# Designing a minibinder against ribosome-recycling factor

The target is ribosome-recycling factor from Katanobacteria.

Target sequence: MQVNDLSQKLALSLEYFISELTKIRTGRASSILVENIEVAAYGSKMKIKELGSISVPEPQVILISPWDKSLLSEIDKALRESTLGVNPITGSDTVKVVIPSLTEERRKEMVKVVSTKLEECRNSVRNIRQDAMKEIDKAFADKEIGEDEKFSSKDKVEEVVKDFSHRADETAEKKKDDILRV

Starting binder sequence: SRNLTPKQKELIEILKQYKDILDEDEFIVLALRIARKYFNGSAEELNEFLLEAFDVADAAEKRRNQ

Folding the sequences together gives this model.
């Protein structure tokens, strides 16, 4: 039954789309921005999340509290050398990272990226729906299902597609609102 | 309301533990990954699980907006 393949394909498309949106920076702090940055520690390279706690005490602030305070300067150095474009503030026990706010122009660019990714998701969903409908029609033509099952199956396809499409639309709208919020 | 299988109920309860920890996008991605992994052989089970997970996400969002 193609309905099983339908749901799997829709779930994959939605997962990909939402995952791509999580990569779009909103100008807010998140531990994911720093947690995998490599630091020279103990003669090796280690990720920040392995070296201490990471918290987000304020919307634009990442706070790194290493277990071993002798690492503060190496963490500071790794952050400065990273692609984040930040100037960390190193205290006696912590490294503080302030994430710069986005300009209005940059926010508009990111909203367009969200819209583009939504359209890609919508195209995928449309193709998946069309393939599912064709398979139901073929099964009916081949006498594998009756007329009632054909219509019931098509109604189910429409219902499932609608739910996934709604989720994609809602996710995109929320992301755009988040990007535009100062 | 949905007639969830015991496996679906188990996984929904696990997901609910994350509703206040993960943001909505992260929660939905987790739900989608779980659905694809555990309900690979049944579209009906996968879809019913996801609809329930979406309801959990929507309920959590309404609470945050109040």

All structures and binding effects described here are predicted by computation, not measured.

## The binder's second and third helices and the loop between them

What do L32R and R36V do in the binder's second helix? Predicted affinity falls. The mutations move a positive charge back by one helical turn, but neither the start nor this candidate can be placed reliably on the target, so contacts offer no explanation.

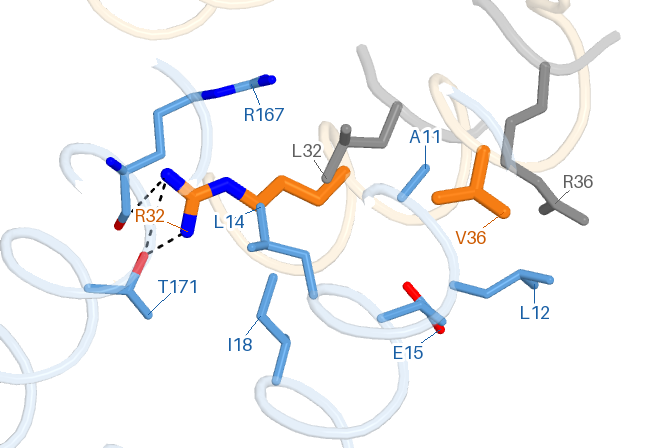
L32R and R36V near target A11, L14, E15 and I18, with old side chains gray, new ones orange and target residues blue. Throughout, dashed lines are the polar contacts of just the one model drawn; the text goes by what most predictions agree on, which may be fewer bonds.

What if L32F is paired with F54V in the third helix? Predicted affinity decreases. One helix gains an aromatic ring and the other loses one, and the binding arrangement stays uncertain.

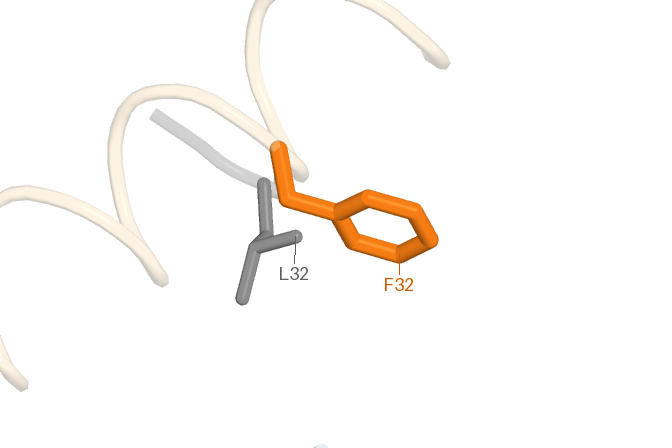
L32F, with the old binder overlaid on the new pose and no target residue close enough to draw.

How do A43Q and F54E fare, both in the third helix? They bring a fall in predicted affinity. Nonpolar side chains become polar or charged, but without a dependable structure the cause is unclear.

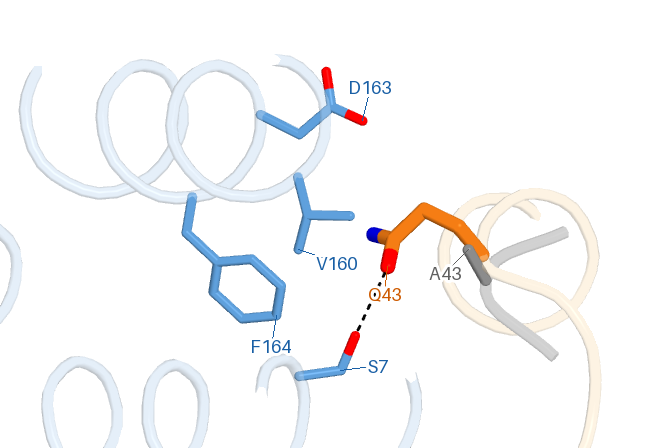
A43Q near target S7, D163 and F164, with the old binder overlaid on the new pose.

Does F39S, in the connecting loop, make a difference? Predicted affinity decreases. A large ring gives way to a small hydroxyl-bearing side chain, with no trustworthy contacts to interpret.

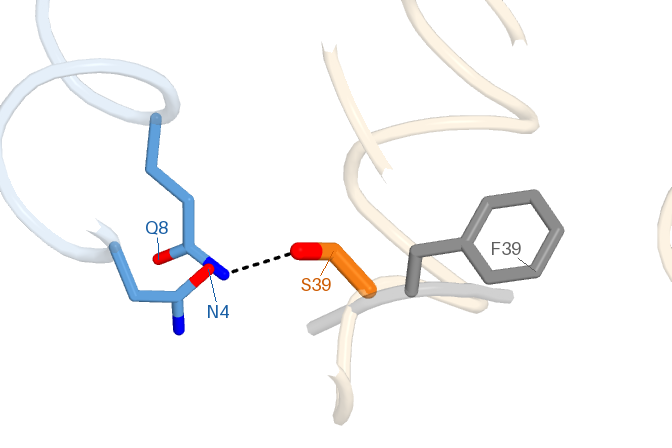
F39S near target N4 and Q8.

What about L32V with E61N, late in the third helix? Again predicted affinity falls. This candidate shortens a hydrophobic side chain and removes a negative charge. Its placement is unresolved, and the start remains the incumbent, the best design so far.

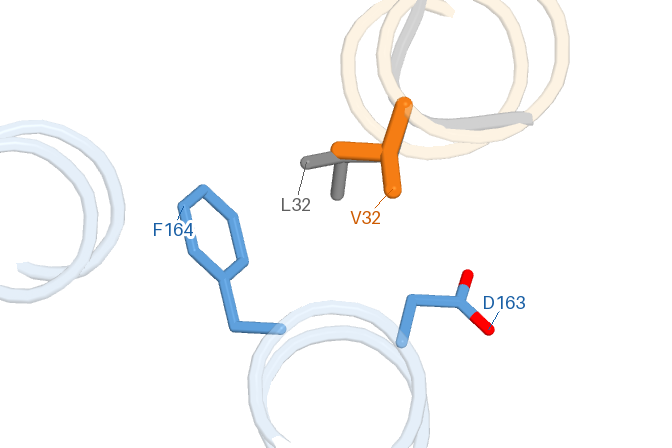
L32V near target D163 and F164, with the old binder overlaid on the new pose.

What follows from S42V in the loop? Predicted affinity rises, making this candidate the incumbent. The binder now has a defined position on the target, yet the nonpolar valine only grazes target N4, too little to explain the gain.

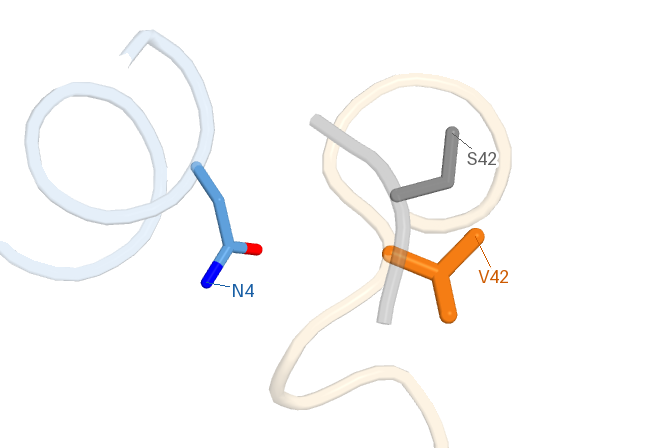
S42V beside target N4.

## Along the target's helices

How does the incumbent respond to D25I in the second helix and F39I in the loop? Predicted affinity falls sharply, and the placement becomes uncertain. Binder D25 had rested on target T22 and formed a salt bridge with K175, whereas binder F39 merely brushed target Q8. Losing the charge pair is a plausible cause, though the mutations are not separated.

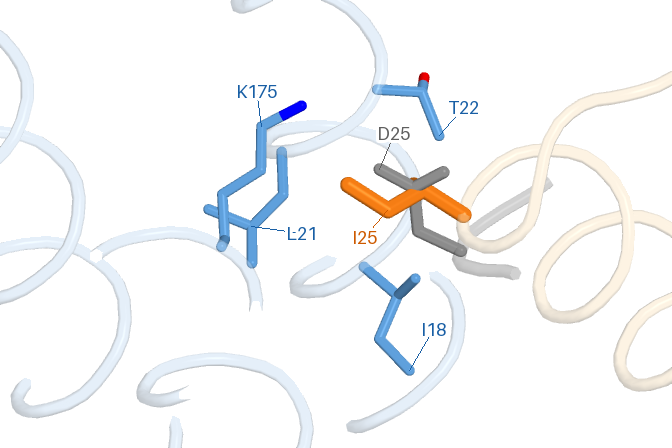
D25I near target I18, T22 and K175, with the candidate overlaid on the incumbent's pose.

What happens with L51F and D58N in the third helix? Predicted affinity decreases, and no reliable complex emerges. In the incumbent, L51 lies against target D163, while D58 forms salt bridges with target R167 and K174 despite the nearby negative E170. Neutral asparagine cannot keep those bridges and phenylalanine adds bulk, so either could be responsible.

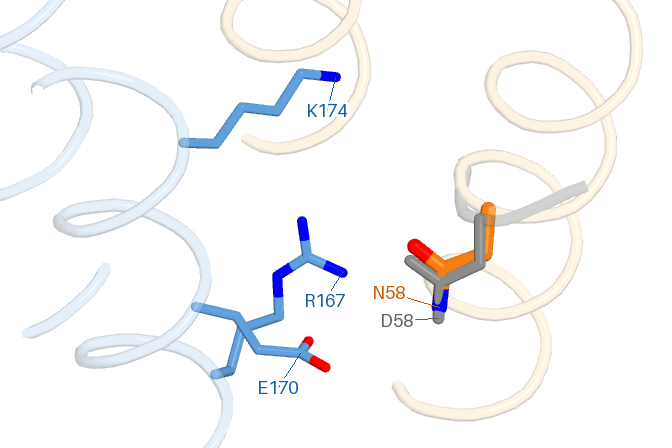
D58N near target R167, E170 and K174.

And with L51A and E61R in the same helix? Predicted affinity increases greatly, and both mutations pass into the new incumbent. Binder E61 had paired with target K174; arginine still lies against that lysine but forms its salt bridge with target D178. The smaller binder A51 leaves target D163 and just reaches R167.

Elsewhere, binder N65 gains a hydrogen bond to target R181, binder E24 loses contact with target R167 and its packing against K174, and binder N47 loses a hydrogen bond to target S7. Reaching the acidic D178 may help, but this candidate alone cannot divide the credit.

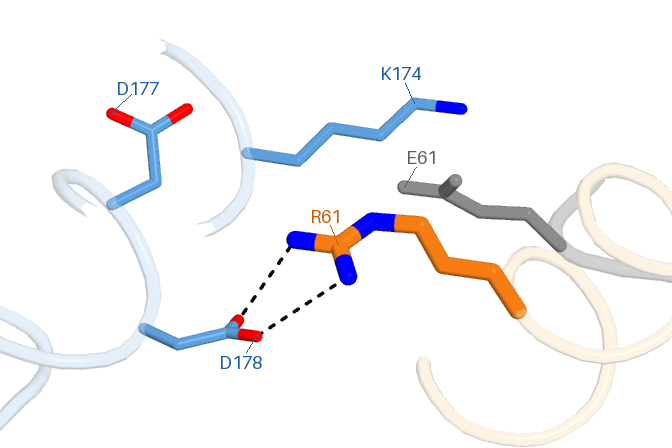
E61R near target K174, D177 and D178.

What does L32D do on its own? It causes a steep fall in predicted affinity and leaves the binder without a settled position. The leucine had nestled against target A11, L14 and E15. Aspartate probably suits this patch poorly because it removes hydrophobic surface and brings a negative charge close to E15.

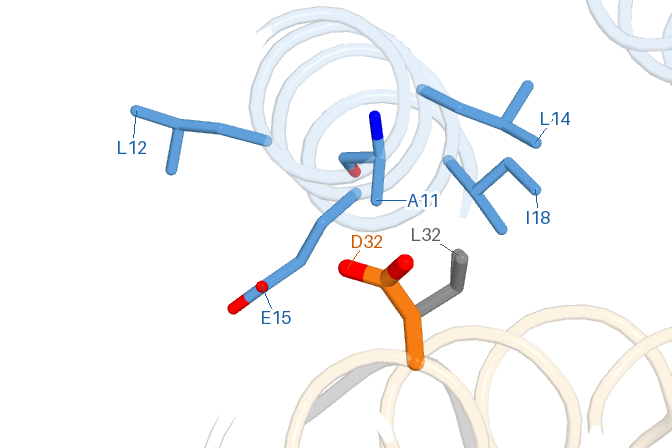
L32D near target A11, L14 and E15, with the candidate overlaid on the incumbent's pose.

What about R36W, one turn further along? Predicted affinity decreases greatly, and the modelled complex becomes unreliable. Binder R36 had stretched across target Q8, A11 and L12, with a backbone hydrogen bond to Q8 and a salt bridge to E15. Tryptophan offers bulk but lacks the charge and flexibility that seem to suit this site.

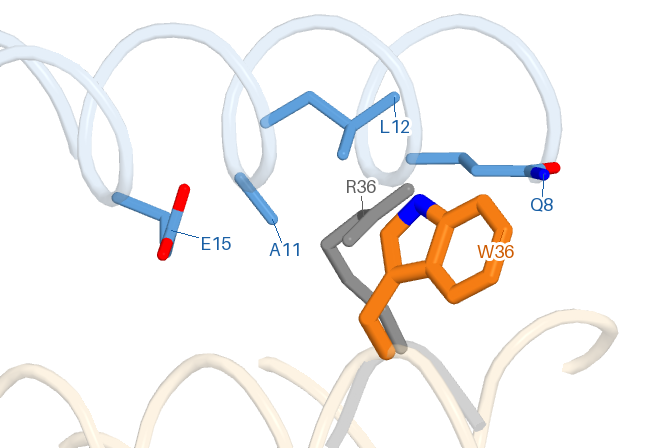
R36W near target Q8, A11, L12 and E15.

## The binder's loop and second helix

What comes of N40A together with V42S, which restores the loop's serine? Predicted affinity rises, and this candidate takes over as incumbent. Binder N40 had leaned on target Q8, while alanine only skims N4 and Q8; binder position 42 stays at the fringe of target N4. Further away, binder L50 settles against target R167, and binder R61 comes near the similarly charged target R181. The local contacts do not explain the gain, which may reflect a shift in how the binder sits.

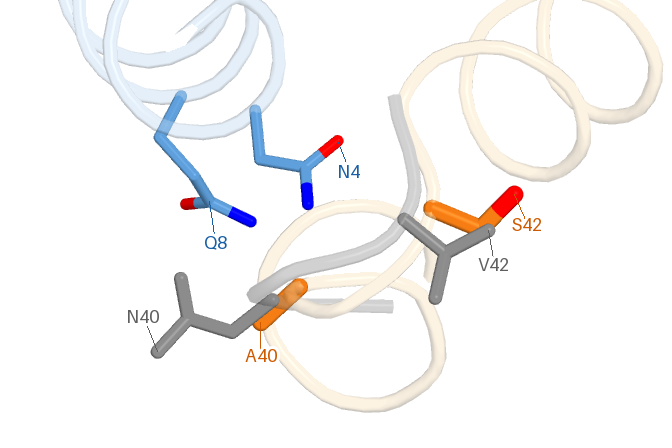
N40A and V42S near target N4 and Q8.

Does V29L in the second helix matter? Predicted affinity is about unchanged, so the incumbent stays. Valine touches target I18 and S19, and the longer leucine touches E15 and S19. Binder A43 gains packing against target N4 while binder R36 loses its hold on target Q8, changes that may cancel.

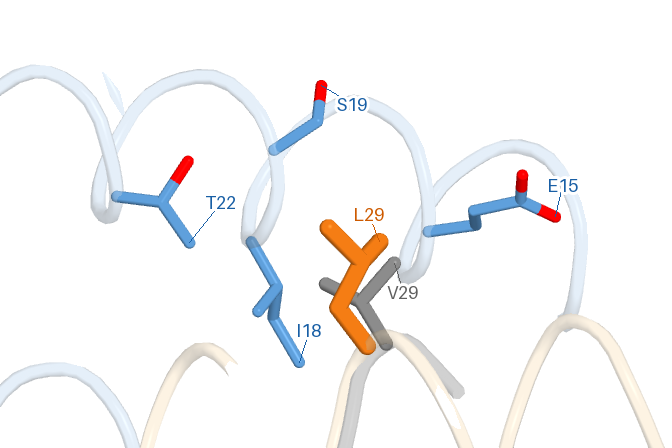
V29L near target E15, I18, S19 and T22.

How does R33V fare, a turn away? Predicted affinity falls steeply, with no dependable placement. Binder R33 had lain against target E15 and formed a salt bridge with it. A short, uncharged valine cannot supply that pairing, which suggests that binder R36 alone is not enough beside this glutamate.

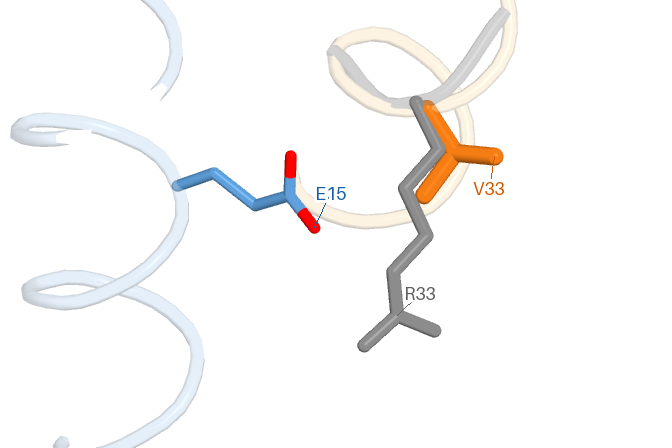
R33V near target E15, with the candidate overlaid on the incumbent's pose.

## The interface edges and the binder's third helix

What if R61E restores the starting glutamate? There is a large decrease in predicted affinity. Arginine's salt bridge to target D178 and hydrogen bond to the backbone of target K174 give way to a salt bridge with K174. Binder R36 also lets go of target Q8, and binder L50 of target R167; new contacts from binder A43, N47 and D58 do not compensate. This single mutation isolates arginine's advantage over glutamate, probably a better match to the acidic D178.

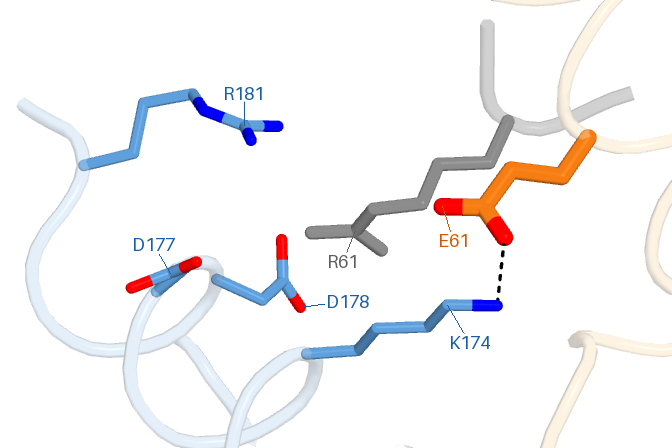
R61E near target K174, D177, D178 and R181.

What is the effect of E26M, early in the second helix? Predicted affinity falls. Both side chains rest on target T22, so that contact does not explain it. The cost may be indirect, since binder V29 loses target S19 and binder L50 loses target R167.

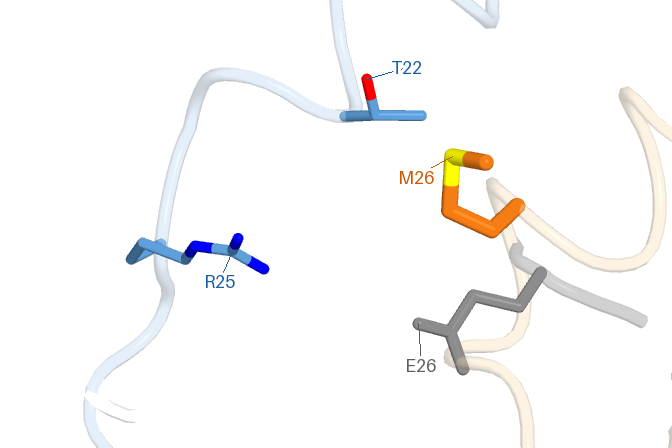
E26M near target T22 and R25.

Does S42N in the loop change anything? Predicted affinity holds roughly steady, and serine is kept. Either polar side chain hardly reaches target N4. Binder A43 gains packing there, while binder L50 loses target R167 and binder D58 approaches the negative target E170.

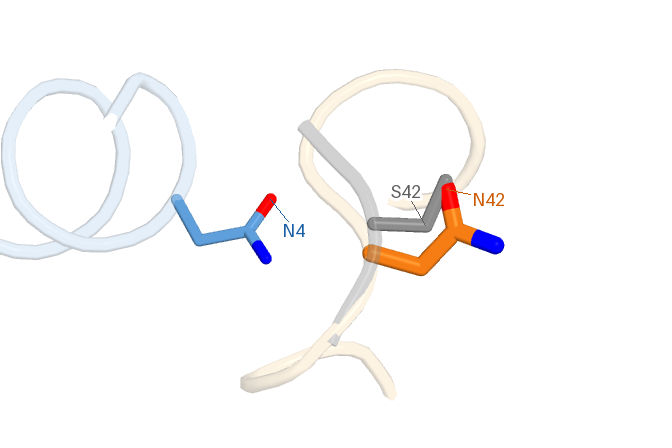
S42N beside target N4.

What do F54W and R61W do in the third helix? They leave predicted affinity about level, and the incumbent stands. Binder F54 touches target R167; tryptophan adds packing with target L14 and I18 and a hydrogen bond to T171. Binder W61 still lies against target K174 but loses the hydrogen bond to its backbone, and it trades the D178 salt bridge for packing and a hydrogen bond. It also removes the positive charge near target R181. Binder E24 and N65 gain packing, while L50 loses it. Both mutations may be neutral, or one may offset the other.

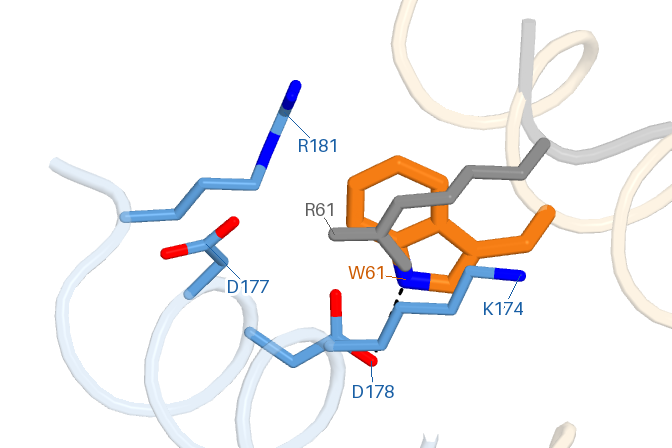
R61W near target K174, D177, D178 and R181.

## The whole interface

Which design comes out best? It is the incumbent carrying N40A, L51A and E61R, with position 42 back at serine. Its predicted affinity is far above that of the start, and its interface is modelled with confidence.

Final binder sequence: SRNLTPKQKELIEILKQYKDILDEDEFIVLALRIARKYFAGSAEELNEFLAEAFDVADAARKRRNQ

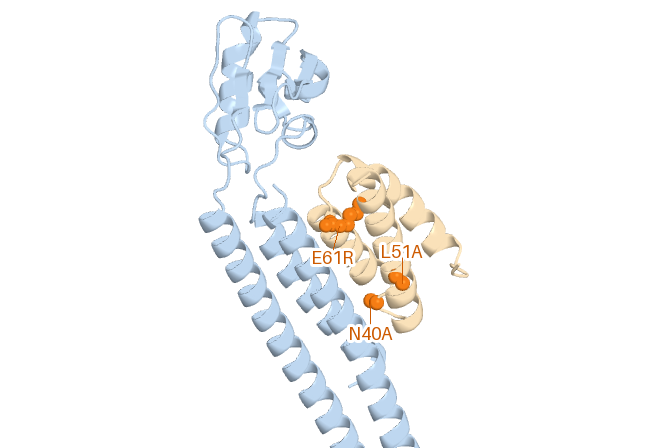
The final complex, with the target pale blue, the binder pale orange and side chains that differ from the start as orange spheres.

What does this target want from a binder? On the binder's second helix, the predictions favor a hydrophobic leucine at 32 against target A11 and L14, with arginines at 33 and 36 pairing with target E15. They prefer glutamate to methionine at 26 and accept valine or leucine at 29. An aspartate at 25 facing target K175 also looks useful, though the evidence comes from a paired mutation.

On the third helix, they favor a residue at 61 that engages target D178: arginine, or tryptophan when accompanied by W54. An aromatic ring at 54 against target R167 and an aspartate at 58 facing target K174 have less direct support. The alanines at binder 40 and 51 are never tested alone, and serine and asparagine serve about equally at 42.

The predictions argue most clearly against an acidic side chain at binder 32 or 61, and against trading the arginines at 33 and 36 for hydrophobic residues.